Editing a nanobody against a Bacillaceae thioredoxin family protein

The target is a thioredoxin family protein from Bacillaceae. The site is a patch of loops and short helical stretches around its Cys-Gly-Thr-Cys motif, and the binder is a 126-residue nanobody.

Target sequence: MIELQPKQWTEFTKQHGVHYVYFYTPLCGTCQLATKMLKVVGEALDVNIFSCNLNFIPEKARQYEIESVPCLTIWRDGTIIEKIYAFHSVQHLYEIIKRYE

Starting nanobody: QVQLQESGGGLVQAGGSLRLSCAASGSISSIDAMGWYRQAPGKEREFVAGIRSDGRTLYADSVKGRFTISRDNAKNTVYLQMNSLKPEDTAVYYCAVERVRRSRPTGSTTILGVYWGQGTQVTVSS

Computed backbone of the complex, before any changes:
Amino acid sequence: MIELQPKQWTEFTKQHGVHYVYFYTPLCGTCQLATKMLKVVGEALDVNIFSCNLNFIPEKARQYEIESVPCLTIWRDGTIIEKIYAFHSVQHLYEIIKRYE
Amino acid sequence: QVQLQESGGGLVQAGGSLRLSCAASGSISSIDAMGWYRQAPGKEREFVAGIRSDGRTLYADSVKGRFTISRDNAKNTVYLQMNSLKPEDTAVYYCAVERVRRSRPTGSTTILGVYWGQGTQVTVSS
Repeated sequence: MIELQPKQWTEFTKQHGVHYVYFYTPLCGTCQLATKMLKVVGEALDVNIFSCNLNFIPEKARQYEIESVPCLTIWRDGTIIEKIYAFHSVQHLYEIIKRYE
Repeated sequence: QVQLQESGGGLVQAGGSLRLSCAASGSISSIDAMGWYRQAPGKEREFVAGIRSDGRTLYADSVKGRFTISRDNAKNTVYLQMNSLKPEDTAVYYCAVERVRRSRPTGSTTILGVYWGQGTQVTVSS
């Protein structure tokens, strides 16, 4: 899983294709489990899932209407096409991401 | 509004120790997460260690076993004990606190605000 730094956002949003960004804060309790689940899914599907600490970019939470953490976002051509707040299980996340691969 | 007062930075030889402190005041009733980030020259700010009001902790892999975070809830103060310091630990260390609301049905966390200290320099010489 690759941490997305604040300065990388402009170039990240210009990329073509489907991308995955997981929003979290380090001490969010449910984020610790969410991080572990997404690491397993990323390895299983051989996909890069980017992670973003909202404490560095609270303005992005407003801009993209990220209501809470953890939140997995799926991007296509610089636009969010899906937001997932309910992580449920590794299998659930696997099936969501696989639909875009 | 939350005010943060940091202390404890300085110059130390490799293998040495420092203890950082950060006291929070102001609108502190919804503070839960307190912790430390750092920024080395030419690098982005990174998480170091954090602690919740219920005592749960998290450490970056690079500092596990060397750094210990603790807090005094009565004083709203977080401490970072930094042992076995290395030159790569050289950075400005920032205190951060989060005001949050947790949703019990989903377990999700709403961030009401994040507040940063002004930073304290830690320099580890070889």

Numbering runs sequentially along each chain rather than following an antibody scheme. At the start, nanobody CDR1 and CDR2 gather around the target loop bearing Pro26 and Leu27, CDR3 reaches target Thr30, Asn55 and Val69, and the framework covers target Phe56. All structures and binding effects here are computed estimates that have not been tested by experiment. Each mutant is made from, and compared with, the parent sequence, meaning the best design so far.

1. Once L58A, T110M and V114R are made together, binding is expected to fall far below that of the parent sequence. Binder Leu58 originally rests on target Pro26 and Leu27, binder Val114 lies against target Asn55 and Pro58, and binder Thr110 grazes target Glu67 and Ser68. The mutant cannot be placed reliably on the target, and no single edit can be blamed.

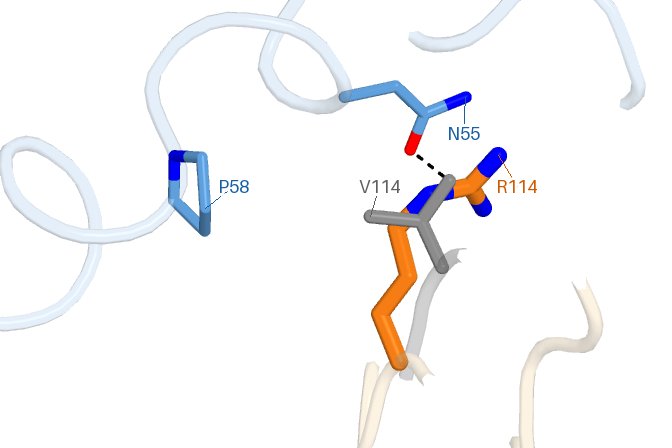
V114R beside target Asn55 and Pro58, with the old side chain in gray, the new one in orange and target residues in blue. Here and below, any dashes link polar atoms that lie close in one sampled model; the text counts only contacts that most of the models share.

2. Consider G50E, which is predicted to worsen binding. Gly50 in CDR2 only brushes target Leu27, whereas glutamate presses against both Pro26 and Leu27. Binder Arg102 and Ile111 gain contacts, but binder Ala33 leaves target Leu27 and binder Gly107 loses its hydrogen bond to target Thr30. A carboxylate probably sits poorly against this nonpolar patch.

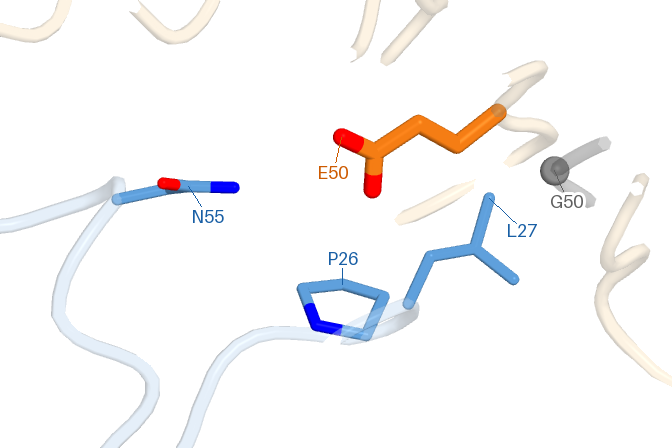
G50E with target Pro26, Leu27 and Asn55.

3. Where T110N is made, the nanobody's predicted affinity slips. Both residues at this CDR3 position merely skim target Glu67 and Ser68, so the contacts do not explain the loss. Threonine's branching may help keep the local backbone extended.

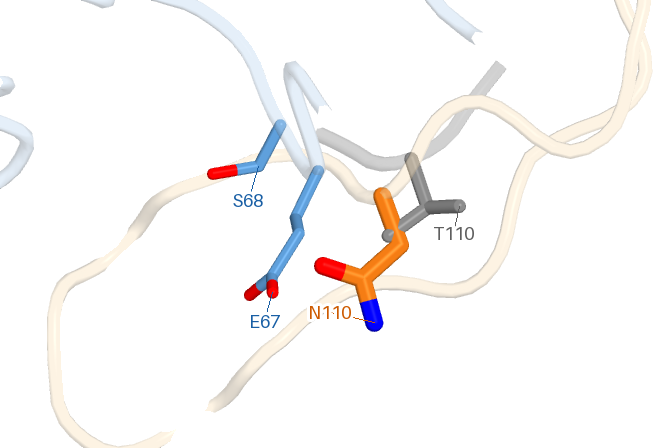
T110N next to target Glu67 and Ser68.

4. I111V is likely a setback for modeled binding. Ile111 in CDR3 lies against target Thr25 and Val69, while valine, one carbon smaller, scarcely reaches target Glu67 and Val69. Binder Phe47 picks up target Leu27 and binder Glu98 hydrogen-bonds to target Thr25, but these gains apparently cannot replace the lost hydrophobic reach.

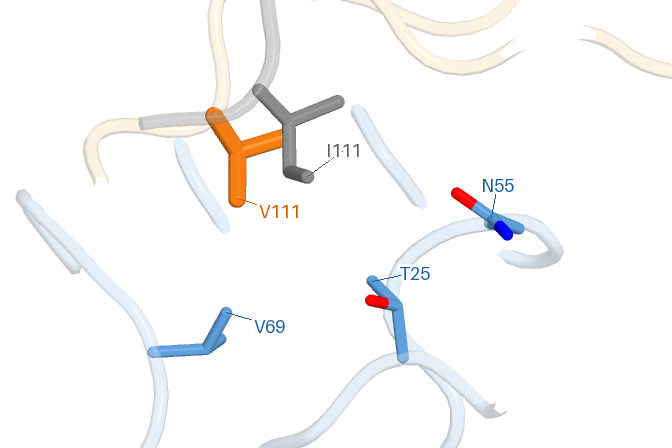
I111V among target Thr25, Asn55 and Val69.

5. Binding-wise, the I51N mutant is predicted to be essentially unchanged. Either residue at this CDR2 position makes only glancing contact with target Leu27, which may be why a polar replacement is tolerated. Binder Phe47 gains contact with target Leu27 and binder Ser108 hydrogen-bonds to target Ser68, without net benefit, and the edit is not kept.

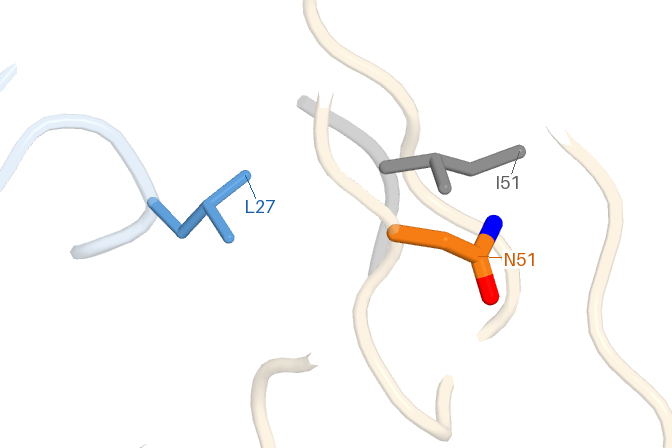
I51N near target Leu27.

6. In this model, G107V appears to leave the nanobody no better or worse at binding. Gly107 in CDR3 makes a backbone hydrogen bond to target Thr30, and valine gives this up for a light touch on target Thr30 and Pro70. That bond therefore seems dispensable here, though the parent sequence keeps its glycine.

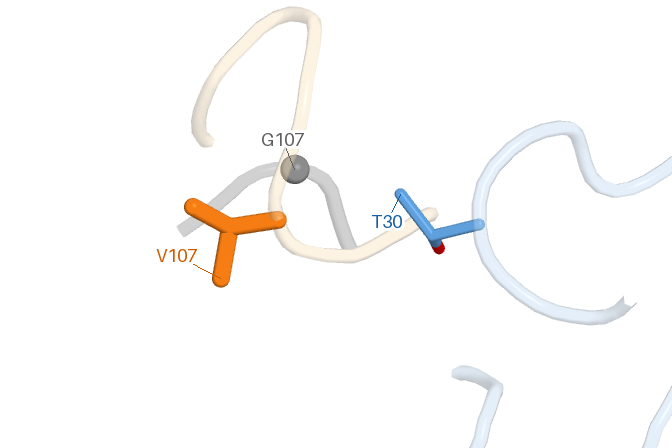
G107V beside target Thr30.

7. Once E98R is introduced, binding is expected to decrease sharply. Glu98 in CDR3 lies against target Asn55 and hydrogen-bonds to it, whereas the mutant has no dependable bound arrangement. Arginine is longer and oppositely charged, and it donates hydrogen bonds where glutamate accepts them, so it plausibly misfits in both size and chemistry.

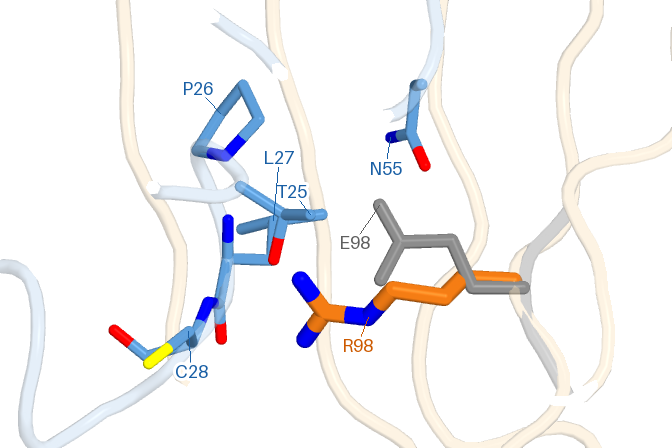
E98R laid onto the parent's pose, with target Thr25, Pro26, Leu27, Cys28 and Asn55.

8. Consider E98D, which tends to weaken binding in the model. Aspartate keeps the charge but loses the hydrogen bond, leaving only marginal contact with target Thr25 and Asn55. Taken with the arginine mutant, this suggests that the position needs an acceptor held at glutamate's length.

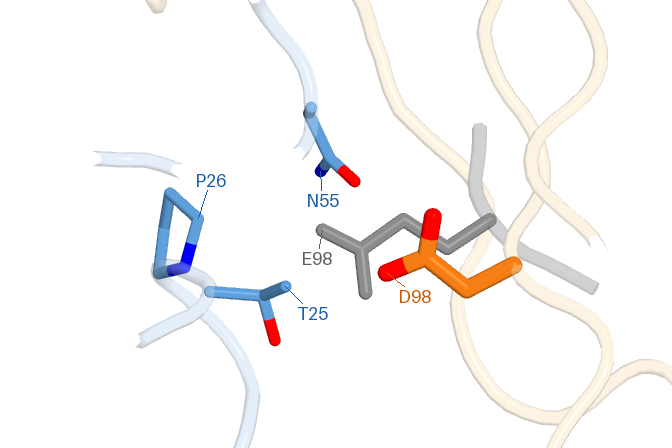
E98D with target Thr25, Pro26 and Asn55.

9. Where R52N, I111V and V114W are combined, computed affinity drops steeply. The edits alter the binder's contacts with target Leu27, with Thr25 and Val69, and with Asn55 and Pro58, respectively, and no trustworthy complex emerges. I111V is unfavorable alone, but the shares of the other two are unknown.

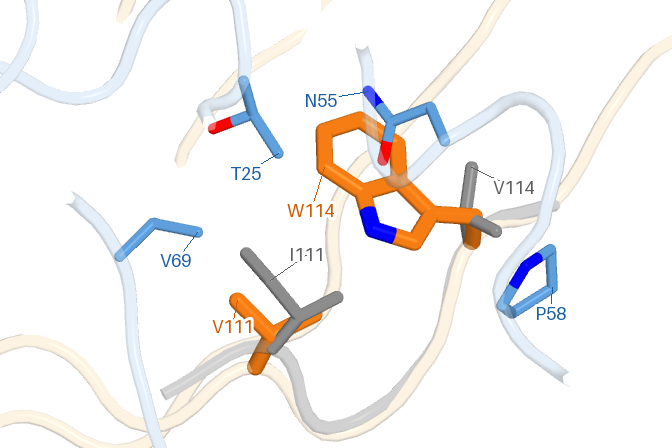
V114W and I111V laid onto the parent's pose, with target Thr25, Asn55, Pro58 and Val69.

10. The combination of A33P, I111L and V114G is likely a major setback for predicted binding. Ala33 in CDR1 normally touches target Leu27, and proline could strain the backbone there, while glycine removes the binder side chain that meets target Asn55 and Pro58. The mutant's placement is uncertain, and neither effect can be separated from that of the leucine.

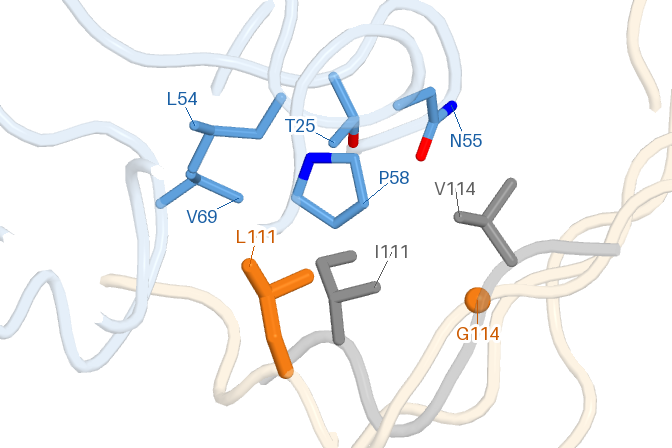
I111L and V114G with target Thr25, Leu54, Asn55, Pro58 and Val69.

11. Binding-wise, the mutant carrying G50N, G107D and T110S is predicted to be severely impaired. Two binder glycines, near target Leu27 and Thr30, acquire polar side chains, and binder Thr110 loses its methyl group. Crowding or a changed loop shape could be responsible, but the complex is too uncertain to show new contacts.

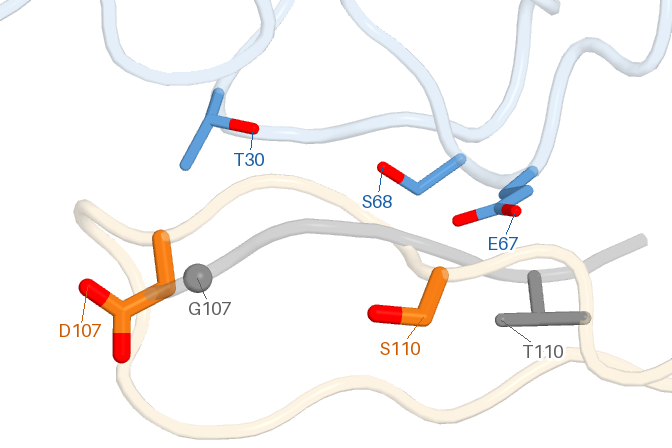
G107D and T110S near target Thr30, Glu67 and Ser68.

12. In this model, G50D, G107A and T110A together appear to leave the nanobody much worse at binding. Again no reliable binding geometry is found. Aspartate would bring a charge near target Leu27, as G50E does, although the accompanying edits prevent a firm assignment.

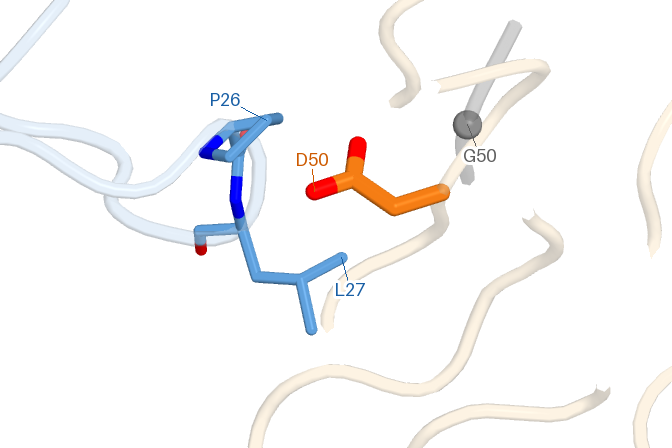
G50D beside target Pro26 and Leu27.

13. Once G107L, T110Y and V114Y are combined, binding is expected to decrease greatly. All three enlarge CDR3 residues, facing target Thr30, Glu67 and Ser68, and Asn55 and Pro58, respectively. The added bulk may keep the loop from seating, but there is no credible complex in which to check.

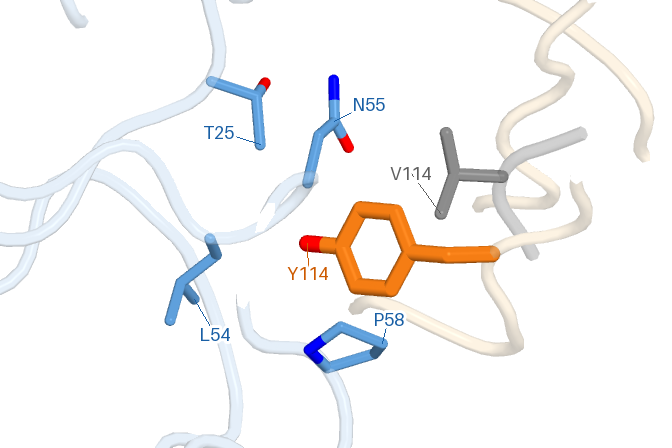
V114Y with target Thr25, Leu54, Asn55 and Pro58.

14. Consider R52F, which is computed to worsen binding. Arg52 in CDR2 leans on target Leu27, and phenylalanine extends that contact to Cys28 and Gly29. Binder Leu58 also reaches target Gln32, and binder Glu98 gains target Thr25 and Leu27. The broader contact does not explain the loss, and shows that touching more of the target need not help.

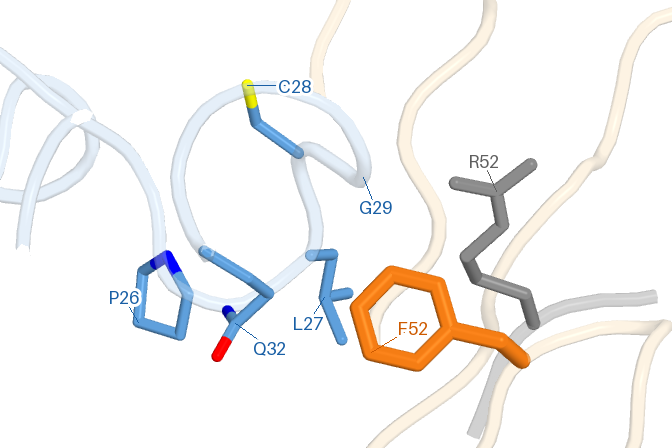
R52F with target Pro26, Leu27, Cys28, Gly29 and Gln32.

15. Where T109V is made, predicted affinity climbs, and the edit enters the parent sequence. This CDR3 residue keeps its backbone-to-backbone hydrogen bond with target Val69, while its packing shifts from Val69 to target Cys28. Valine replaces threonine's hydroxyl with a methyl and retains the branched shape, which probably suits the nonpolar surface by the cysteine. The gain comes despite binder Arg52 losing contact with target Leu27.

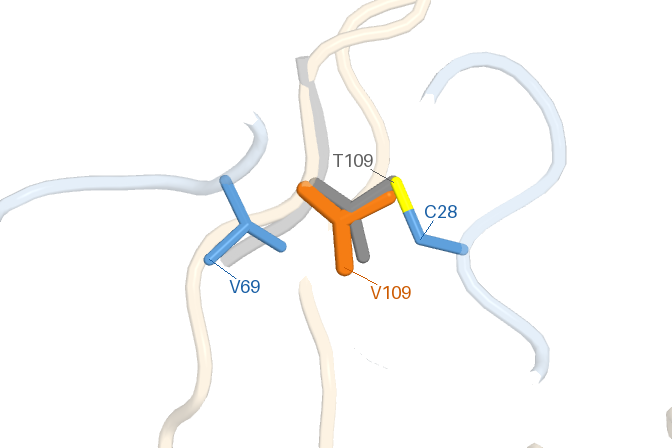
T109V with target Cys28 and Val69.

16. P105Y is likely an improvement in modeled binding, and it is carried forward with T109V. Neither proline nor tyrosine at this CDR3 position contacts the target consistently, so the interface offers no explanation. Releasing proline's backbone constraint might let the loop settle more favorably.

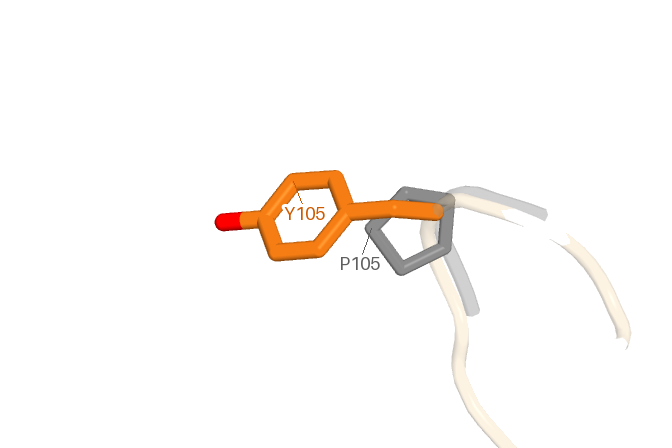
P105Y, with no target residue close enough to be drawn.

17. Binding-wise, the mutant with L58K, S108N and I111L is predicted to be improved, and all three edits are kept. Binder Ser108 only skirts the target, whereas Asn108 hydrogen-bonds to target Ser68 and the backbone of Tyr85 and rests against Val69. Binder Leu111 meets target Leu54 where isoleucine met Thr25, and binder Lys58 preserves the contact with target Pro26. Elsewhere, binder Phe47 and Arg52 pick up target Leu27 and binder Val114 picks up target Pro58, while binder Arg102 loses the hydrogen bonds it makes in the parent to the backbone of target Leu27 and Cys28. The longer amide of Asn108 is an attractive explanation, but no mutant isolates it.

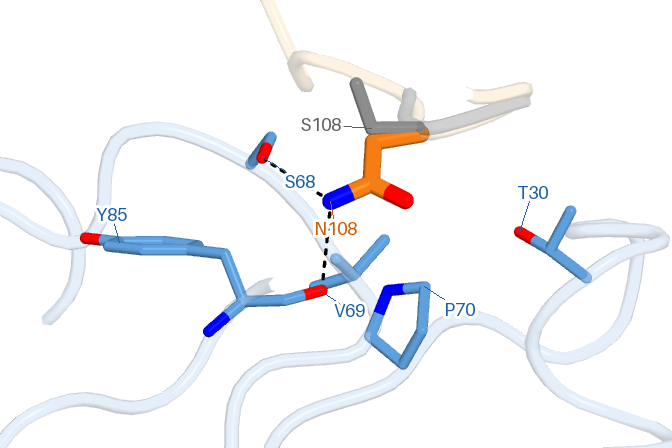
S108N among target Thr30, Ser68, Val69, Pro70 and Tyr85.

The best design overall carries L58K, P105Y, S108N, T109V and I111L. It is predicted to bind far better than the starting nanobody, with a confidently modeled interface.

Final nanobody: QVQLQESGGGLVQAGGSLRLSCAASGSISSIDAMGWYRQAPGKEREFVAGIRSDGRTKYADSVKGRFTISRDNAKNTVYLQMNSLKPEDTAVYYCAVERVRRSRYTGNVTLLGVYWGQGTQVTVSS

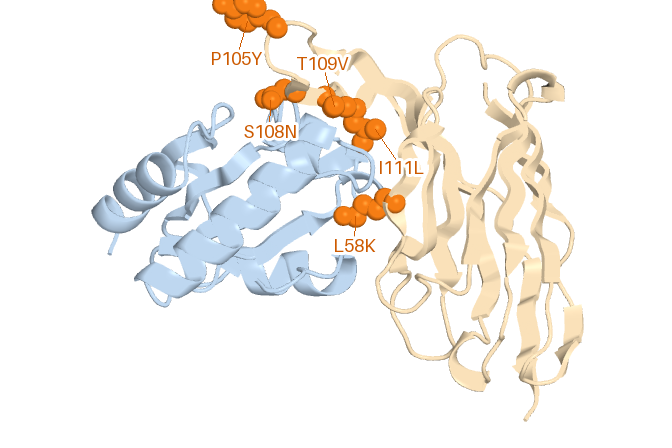
The whole final complex, with the target in pale blue, the binder in pale orange and side chains that differ from the start as orange spheres.

The predictions favor a binder that surrounds target Asn55 and Phe56. Binder Tyr37, Arg45 and Trp116 cover the phenylalanine, Tyr37 hydrogen-bonds to target Asn53 and Asn55, and binder Glu44 forms a salt bridge with target Lys7, though no mutant tests these framework residues. Target Asn55 is best served by a full-length glutamate at binder position 98. Binder Val114 seems worth keeping beside it, although its replacements appear only in combinations.

Along the binder's CDR3, the models favor a small, branched, nonpolar residue at 109, against target Cys28 and backbone-paired with target Val69. They also favor threonine at binder position 110, which in the final complex hydrogen-bonds to the backbone of target Glu67, and an aliphatic side chain larger than valine at 111. Binder Tyr105 helps for unclear reasons, and Asn108 is supported as part of a group. Around target Pro26 and Leu27, the favored arrangement is binder Ala33, Phe47, Gly50 and Arg52, with leucine or lysine at 58. The predictions argue against an acid at binder position 50, phenylalanine at 52, a shorter or oppositely charged side chain at 98, and added bulk at 107, 110 and 114 together.